How does a binder grip a surface on which greasy side chains are interspersed with charged ones, most of them acidic? It has to cover the nonpolar parts without stranding polar groups away from water. That is the problem this site poses, on a pyridoxamine 5'-phosphate oxidase N-terminal domain-containing protein from Actinomycetes. All structures here are modeled, so every effect on binding is a prediction rather than a measurement.

The target sequence: MTNWTQFETEAPDLAKAVAARFEAHKHHVLATLRKDGSPRVSGTEIEFYEGALLLGSMVGARKVQDLQRDPRFSLHSNPGHHTMEGGDAKLSGRAEEILGERKQQILAHYPDEIPEAEVFELGLDEVVLTTVDGDHLYVDLWRPGAEVTRFTK

The starting binder, a nanobody: EVQLVESGGGVVQPGGSLRLSCAASGFTISRFAMYWYRQAAGIERELIASIMVQGTTNYVDSVKGRFTISRDNSENTMYLQMNSLRAEDTGLYYCTAENGMFSRYSKNKDGRYWGQGTLVTVSS

Numbering runs sequentially along each chain, without an antibody scheme. The binder engages the target through its loops CDR1, CDR2 and CDR3, and the starting design serves as the running best until a variant improves on it.

The first variant changes asparagine 108 to histidine in CDR3, where the asparagine only grazes the target's Asp112. The predicted effect is neutral, and the swap is not kept. His108 hydrogen bonds to Asp112, but the binder's Lys107 loses its salt bridge to the target's Glu113, so gain and loss may cancel.

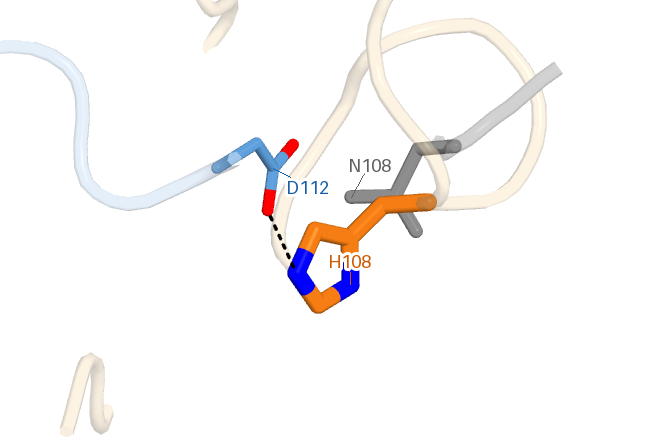
Asparagine 108 (gray) to histidine (orange), with the target's Asp112 in blue. In every panel, a dashed line is a polar contact in that particular model; the text counts only contacts that most of the models share.

Next comes glycine 100 to aspartate, in CDR3. The glycine makes slight contact with the target's Lys26, Glu45, Glu47 and Tyr110. This swap is computed to be unfavorable and is dropped. Asp100 merely brushes Lys26 and Glu47, and probably pays for bringing negative charge near two glutamates without forming a salt bridge.

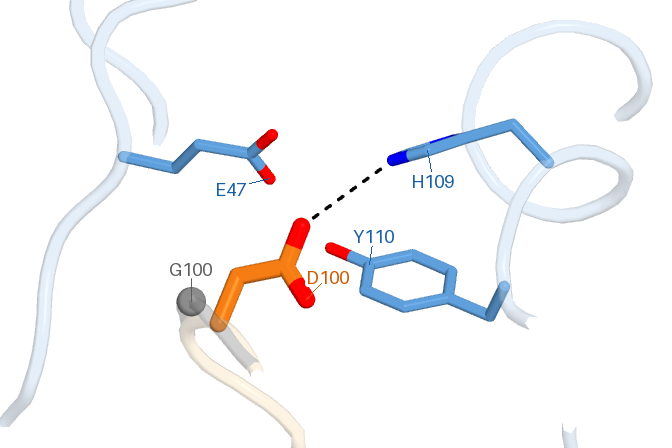
Glycine 100 to aspartate, with the target's Glu47, His109 and Tyr110.

A double variant takes arginine 31 to isoleucine in CDR1 and tyrosine 105 to phenylalanine in CDR3. On the target, Arg31 forms a salt bridge with Glu47, hydrogen bonds to His109 and lies against Tyr49, while Tyr105 rests on Met58 and Pro115. By the model, binding is about as likely as before, so the running best stands. Ile31 contacts the target's Tyr49, His109 and Tyr110, and Phe105 keeps Met58. New nonpolar contact may roughly offset the lost polar bonds.

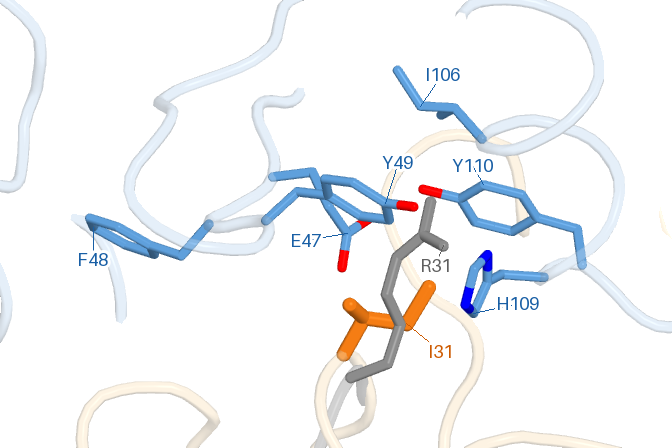
Arginine 31 to isoleucine, with the target's Glu47, Tyr49, His109 and Tyr110.

Methionine 52 to threonine, in CDR2, is paired with tyrosine 105 to isoleucine. Met52 leans on the target's Glu23, and Tyr105 on its Met58 and Pro115. The predicted effect is strongly negative, and both swaps are discarded. The model cannot place this binder reliably. Smaller, beta-branched side chains may fit poorly, but neither swap can be singled out.

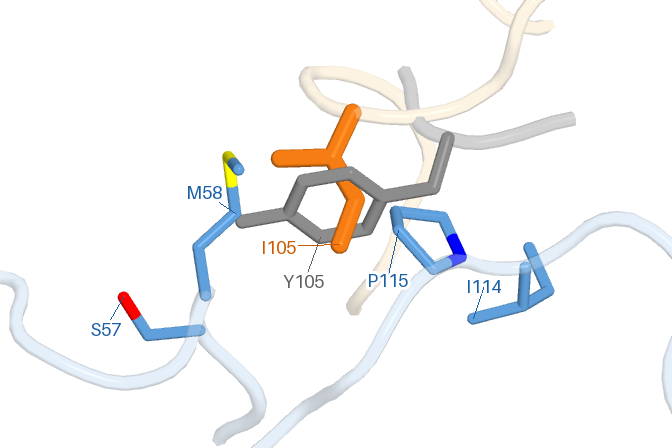
Tyrosine 105 to isoleucine, with the target's Met58, Ile114 and Pro115.

In CDR2, threonine 56 to tryptophan enlarges a residue that just reaches the target's Ala20 and Glu23. This variant is less likely to bind, by the model, and is set aside. Its placement is too uncertain to read contacts from, although the indole may simply be too bulky beside that helix.

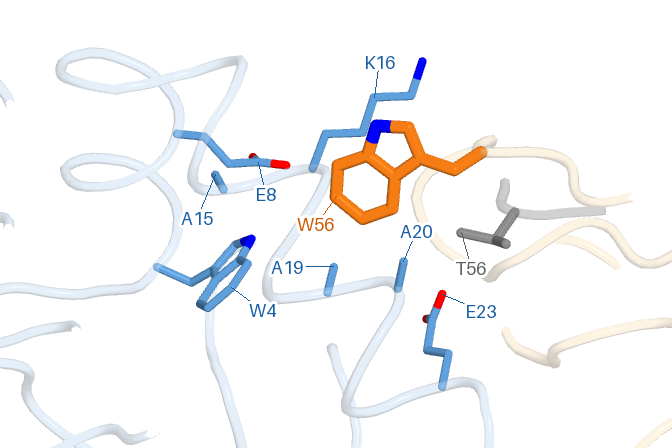
Threonine 56 to tryptophan, with the target's Ala19, Ala20 and Glu23.

Glycine 100 to arginine returns to the CDR3 position skimming the target's Lys26, Glu45, Glu47 and Tyr110. The predicted effect is positive, and this becomes the running best. Arg100 hydrogen bonds to the target backbone at Glu23 and His25 and lies along Lys26. The binder's Phe102 and Ser103 also gain backbone hydrogen bonds with Glu45. Arginine is long and rich in hydrogen bond donors, so it plausibly anchors the loop to carbonyls at the helix end, with a charge that suits the acidic surroundings better than aspartate's.

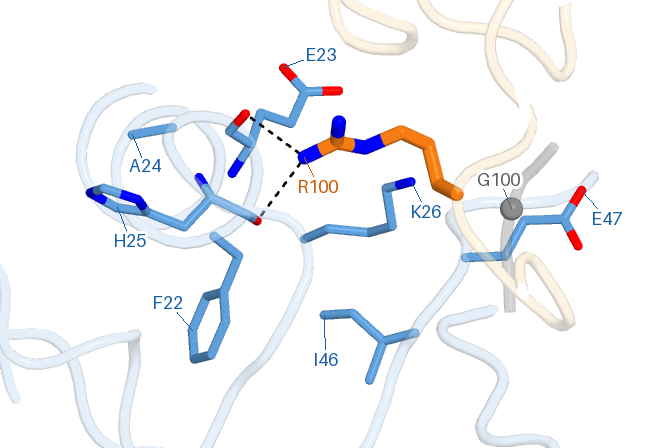
Glycine 100 to arginine, with the target's Glu23, His25 and Lys26.

With Arg100 in place, phenylalanine 32 to tryptophan alters a CDR1 ring that now sits against the target's Pro111. The swap is computed to be unfavorable, so phenylalanine stays. Trp32 still meets Pro111, but contacts shift elsewhere: the binder's Arg31, for instance, loses a hydrogen bond to the target backbone at Ile106. The larger ring may nudge the loops out of position.

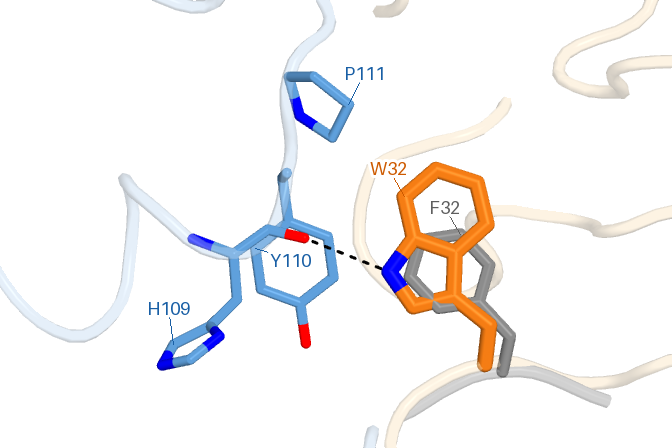
Phenylalanine 32 to tryptophan, with the target's His109, Tyr110 and Pro111.

Two CDR3 swaps come together, phenylalanine 102 to threonine and serine 106 to arginine. Phe102 nestles among the target's Gly56, Ser57, Leu107, Tyr110, Ile114, Ala117 and Val119, whereas Ser106 has only glancing contact with its Asp112. The model makes this variant less likely to bind, and it goes no further. Thr102 scarcely reaches the target's Glu45, and Arg106 only skims Met58. Emptying a hydrophobic pocket is the likely cost, though the pair does not isolate it.

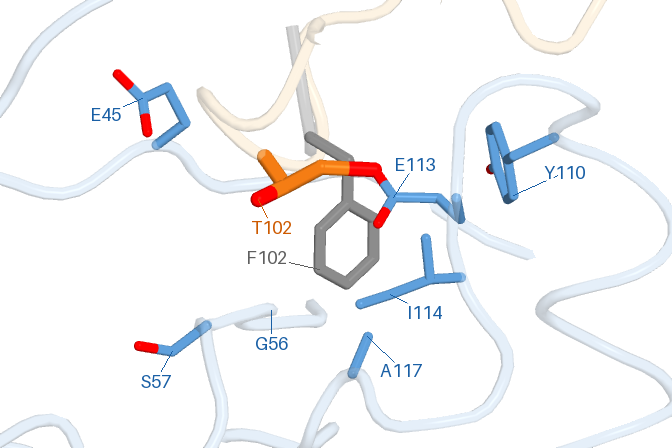
Phenylalanine 102 to threonine, with the target's Glu45, Gly56, Tyr110 and Ile114.

Another variant combines glycine 55 to phenylalanine, in CDR2, with phenylalanine 102 to tyrosine. Gly55 lightly touches the target's Glu23, and Phe102 fills the pocket just described. The predicted effect is negligible, and neither swap is retained. Phe55 adds no real contact, while Tyr102 keeps the target's Gly56, Leu107, Tyr110 and Ile114 but loses the other pocket contacts. An aromatic ring here seems to preserve much of the fit.

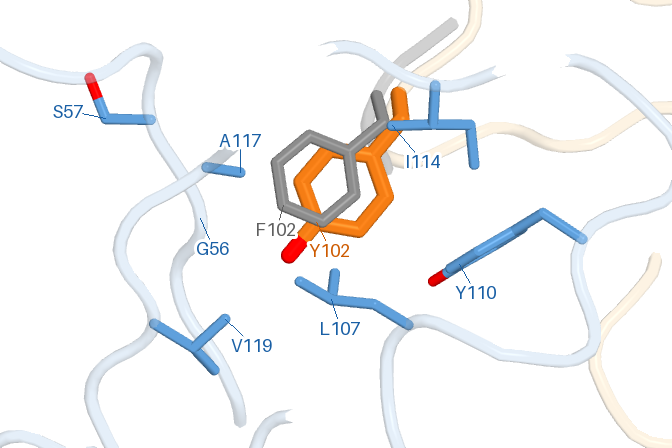
Phenylalanine 102 to tyrosine, with the target's Gly56, Leu107, Tyr110 and Ile114.

Phenylalanine 102 to arginine changes that same pocket residue on its own. It is computed to be highly unfavorable and is rejected. No dependable arrangement of the complex emerges. Presumably a charged group cannot replace the ring where there is little to repay its loss of water.

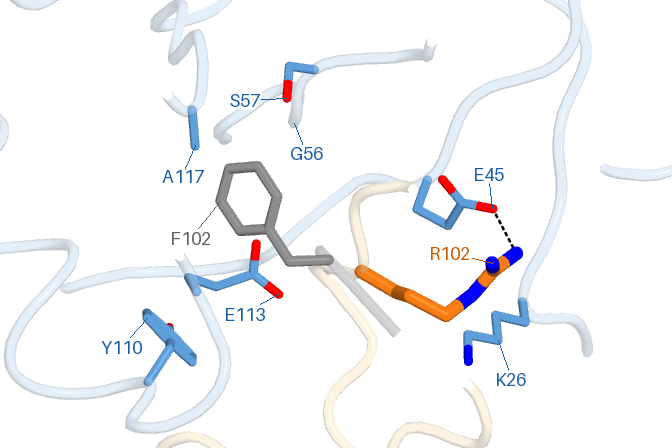
Phenylalanine 102 to arginine, with the target's Glu45, Gly56, Tyr110 and Ala117.

Arginine 31 to isoleucine and tyrosine 105 to phenylalanine now recur alongside Arg100. Here Arg31 engages the target's Glu47, Tyr49, His109 and Ile106 backbone, and Tyr105 covers its Met58, Ile114 and Pro115. The variant is more likely to bind, by the model, and both swaps enter the running best. Ile31 fits against the target's Glu47, His109 and Tyr110, while Phe105 keeps the tyrosine's partners. The binder's Phe27 also picks up Pro111, and its Thr56 hydrogen bonds to Glu23. Since the same pair was neutral earlier, Arg100 may seat the binder so that these nonpolar side chains pay off. Their separate contributions are unknown.

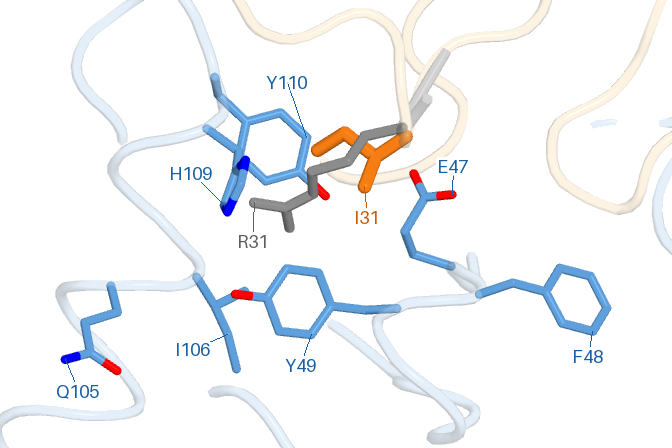
Arginine 31 to isoleucine, with the target's Glu47, Ile106, His109 and Tyr110.

Threonine 56 to histidine replaces the CDR2 residue now hydrogen bonded to the target's Glu23. Predicted binding hardly changes, and threonine remains. His56 loses that bond, but the binder's Thr28 gains a backbone hydrogen bond with the target's His109, which may compensate.

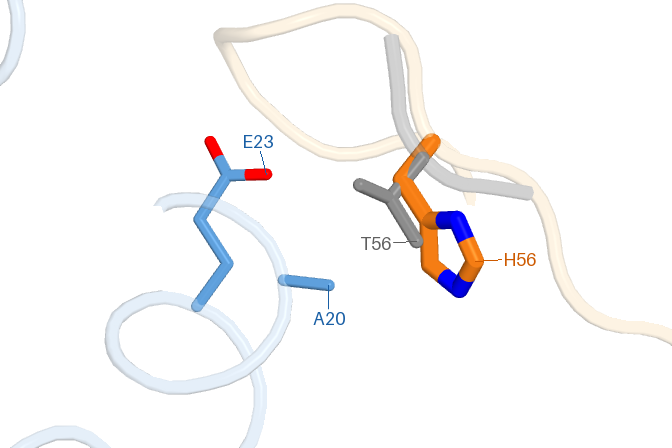
Threonine 56 to histidine, with the target's Ala20 and Glu23.

In CDR1, threonine 28 to asparagine changes a residue resting against the target's His109. The swap is computed to be neutral and is left behind. Asn28 makes the same contact, suggesting that either small polar side chain will serve.

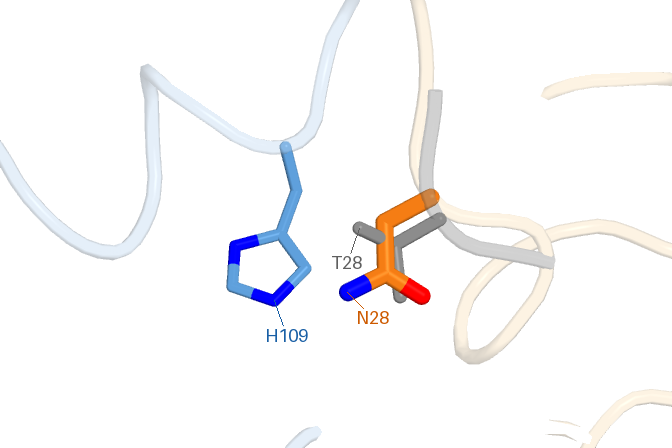
Threonine 28 to asparagine, with the target's His109.

Glutamate 98 to lysine reverses a CDR3 charge that forms a salt bridge with the target's Lys26. The predicted effect is negative, so glutamate is kept. Lys98 puts its positive charge close to Lys26, and trading attraction for repulsion probably explains the result.

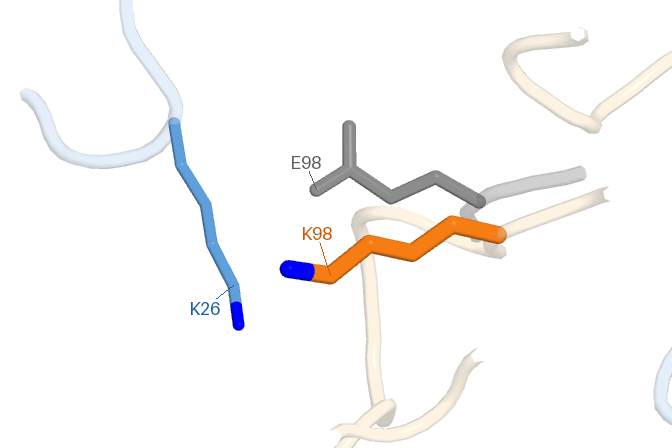
Glutamate 98 to lysine, with the target's Lys26.

Glutamine 54 to alanine trims a CDR2 side chain that hydrogen bonds to the target's Glu8 and touches its Ala19, Glu23 and Phe48. The swap is computed to be favorable and joins the running best. Ala54 gives up Glu8 and Ala19 but retains Phe48 and a backbone hydrogen bond to Glu23. Nearby, the binder's Val53 gains contact with Glu47, and its Thr56 adds a backbone hydrogen bond to Glu23. The smaller residue may let the loop settle closer.

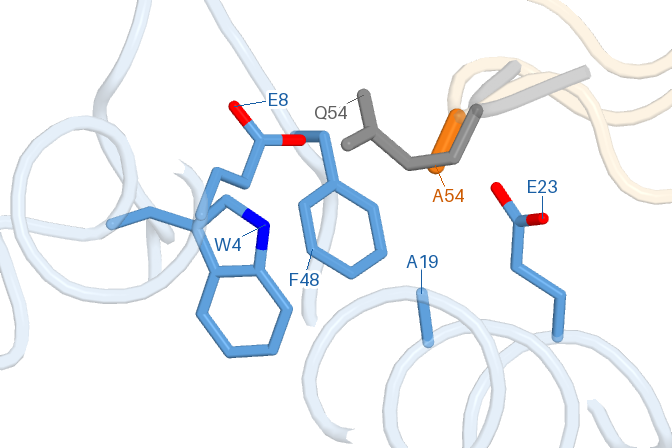
Glutamine 54 to alanine, with the target's Glu8, Ala19, Glu23 and Phe48.

That variant is the overall best, carrying Ile31, Ala54, Arg100 and Phe105. By the model, it is far more likely to bind than the starting design, and its interface is predicted with confidence.

Its sequence: EVQLVESGGGVVQPGGSLRLSCAASGFTISIFAMYWYRQAAGIERELIASIMVAGTTNYVDSVKGRFTISRDNSENTMYLQMNSLRAEDTGLYYCTAENRMFSRFSKNKDGRYWGQGTLVTVSS

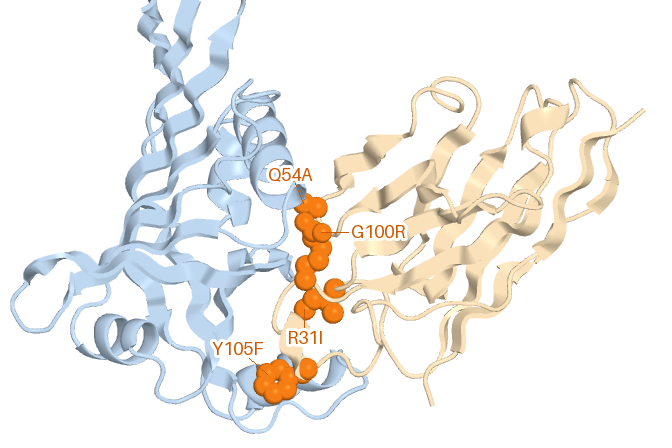
The whole final complex, with the target pale blue, the binder pale orange and the side chains that differ from the start as orange spheres.

Against this target, the predictions favor a hydrophobic CDR3 core held by well-placed polar groups. Binder position 102 wants an aromatic ring in the pocket lined by the target's Leu107, Tyr110 and Ile114. Beside it, the binder's Met101, never varied, lies across the target's strands, and an aromatic residue at 105 covers Met58. Arginine at 100 reaches the target backbone at Glu23 and His25, while glutamate at 98 pairs with Lys26. Around this core, the predictions favor a small alanine at 54, phenylalanine over tryptophan at 32, and Ile31 together with Phe105 once Arg100 is present. They argue against arginine at 102, aspartate at 100, lysine at 98 and tryptophan at 56, and against the pairs Thr52 with Ile105 and Thr102 with Arg106.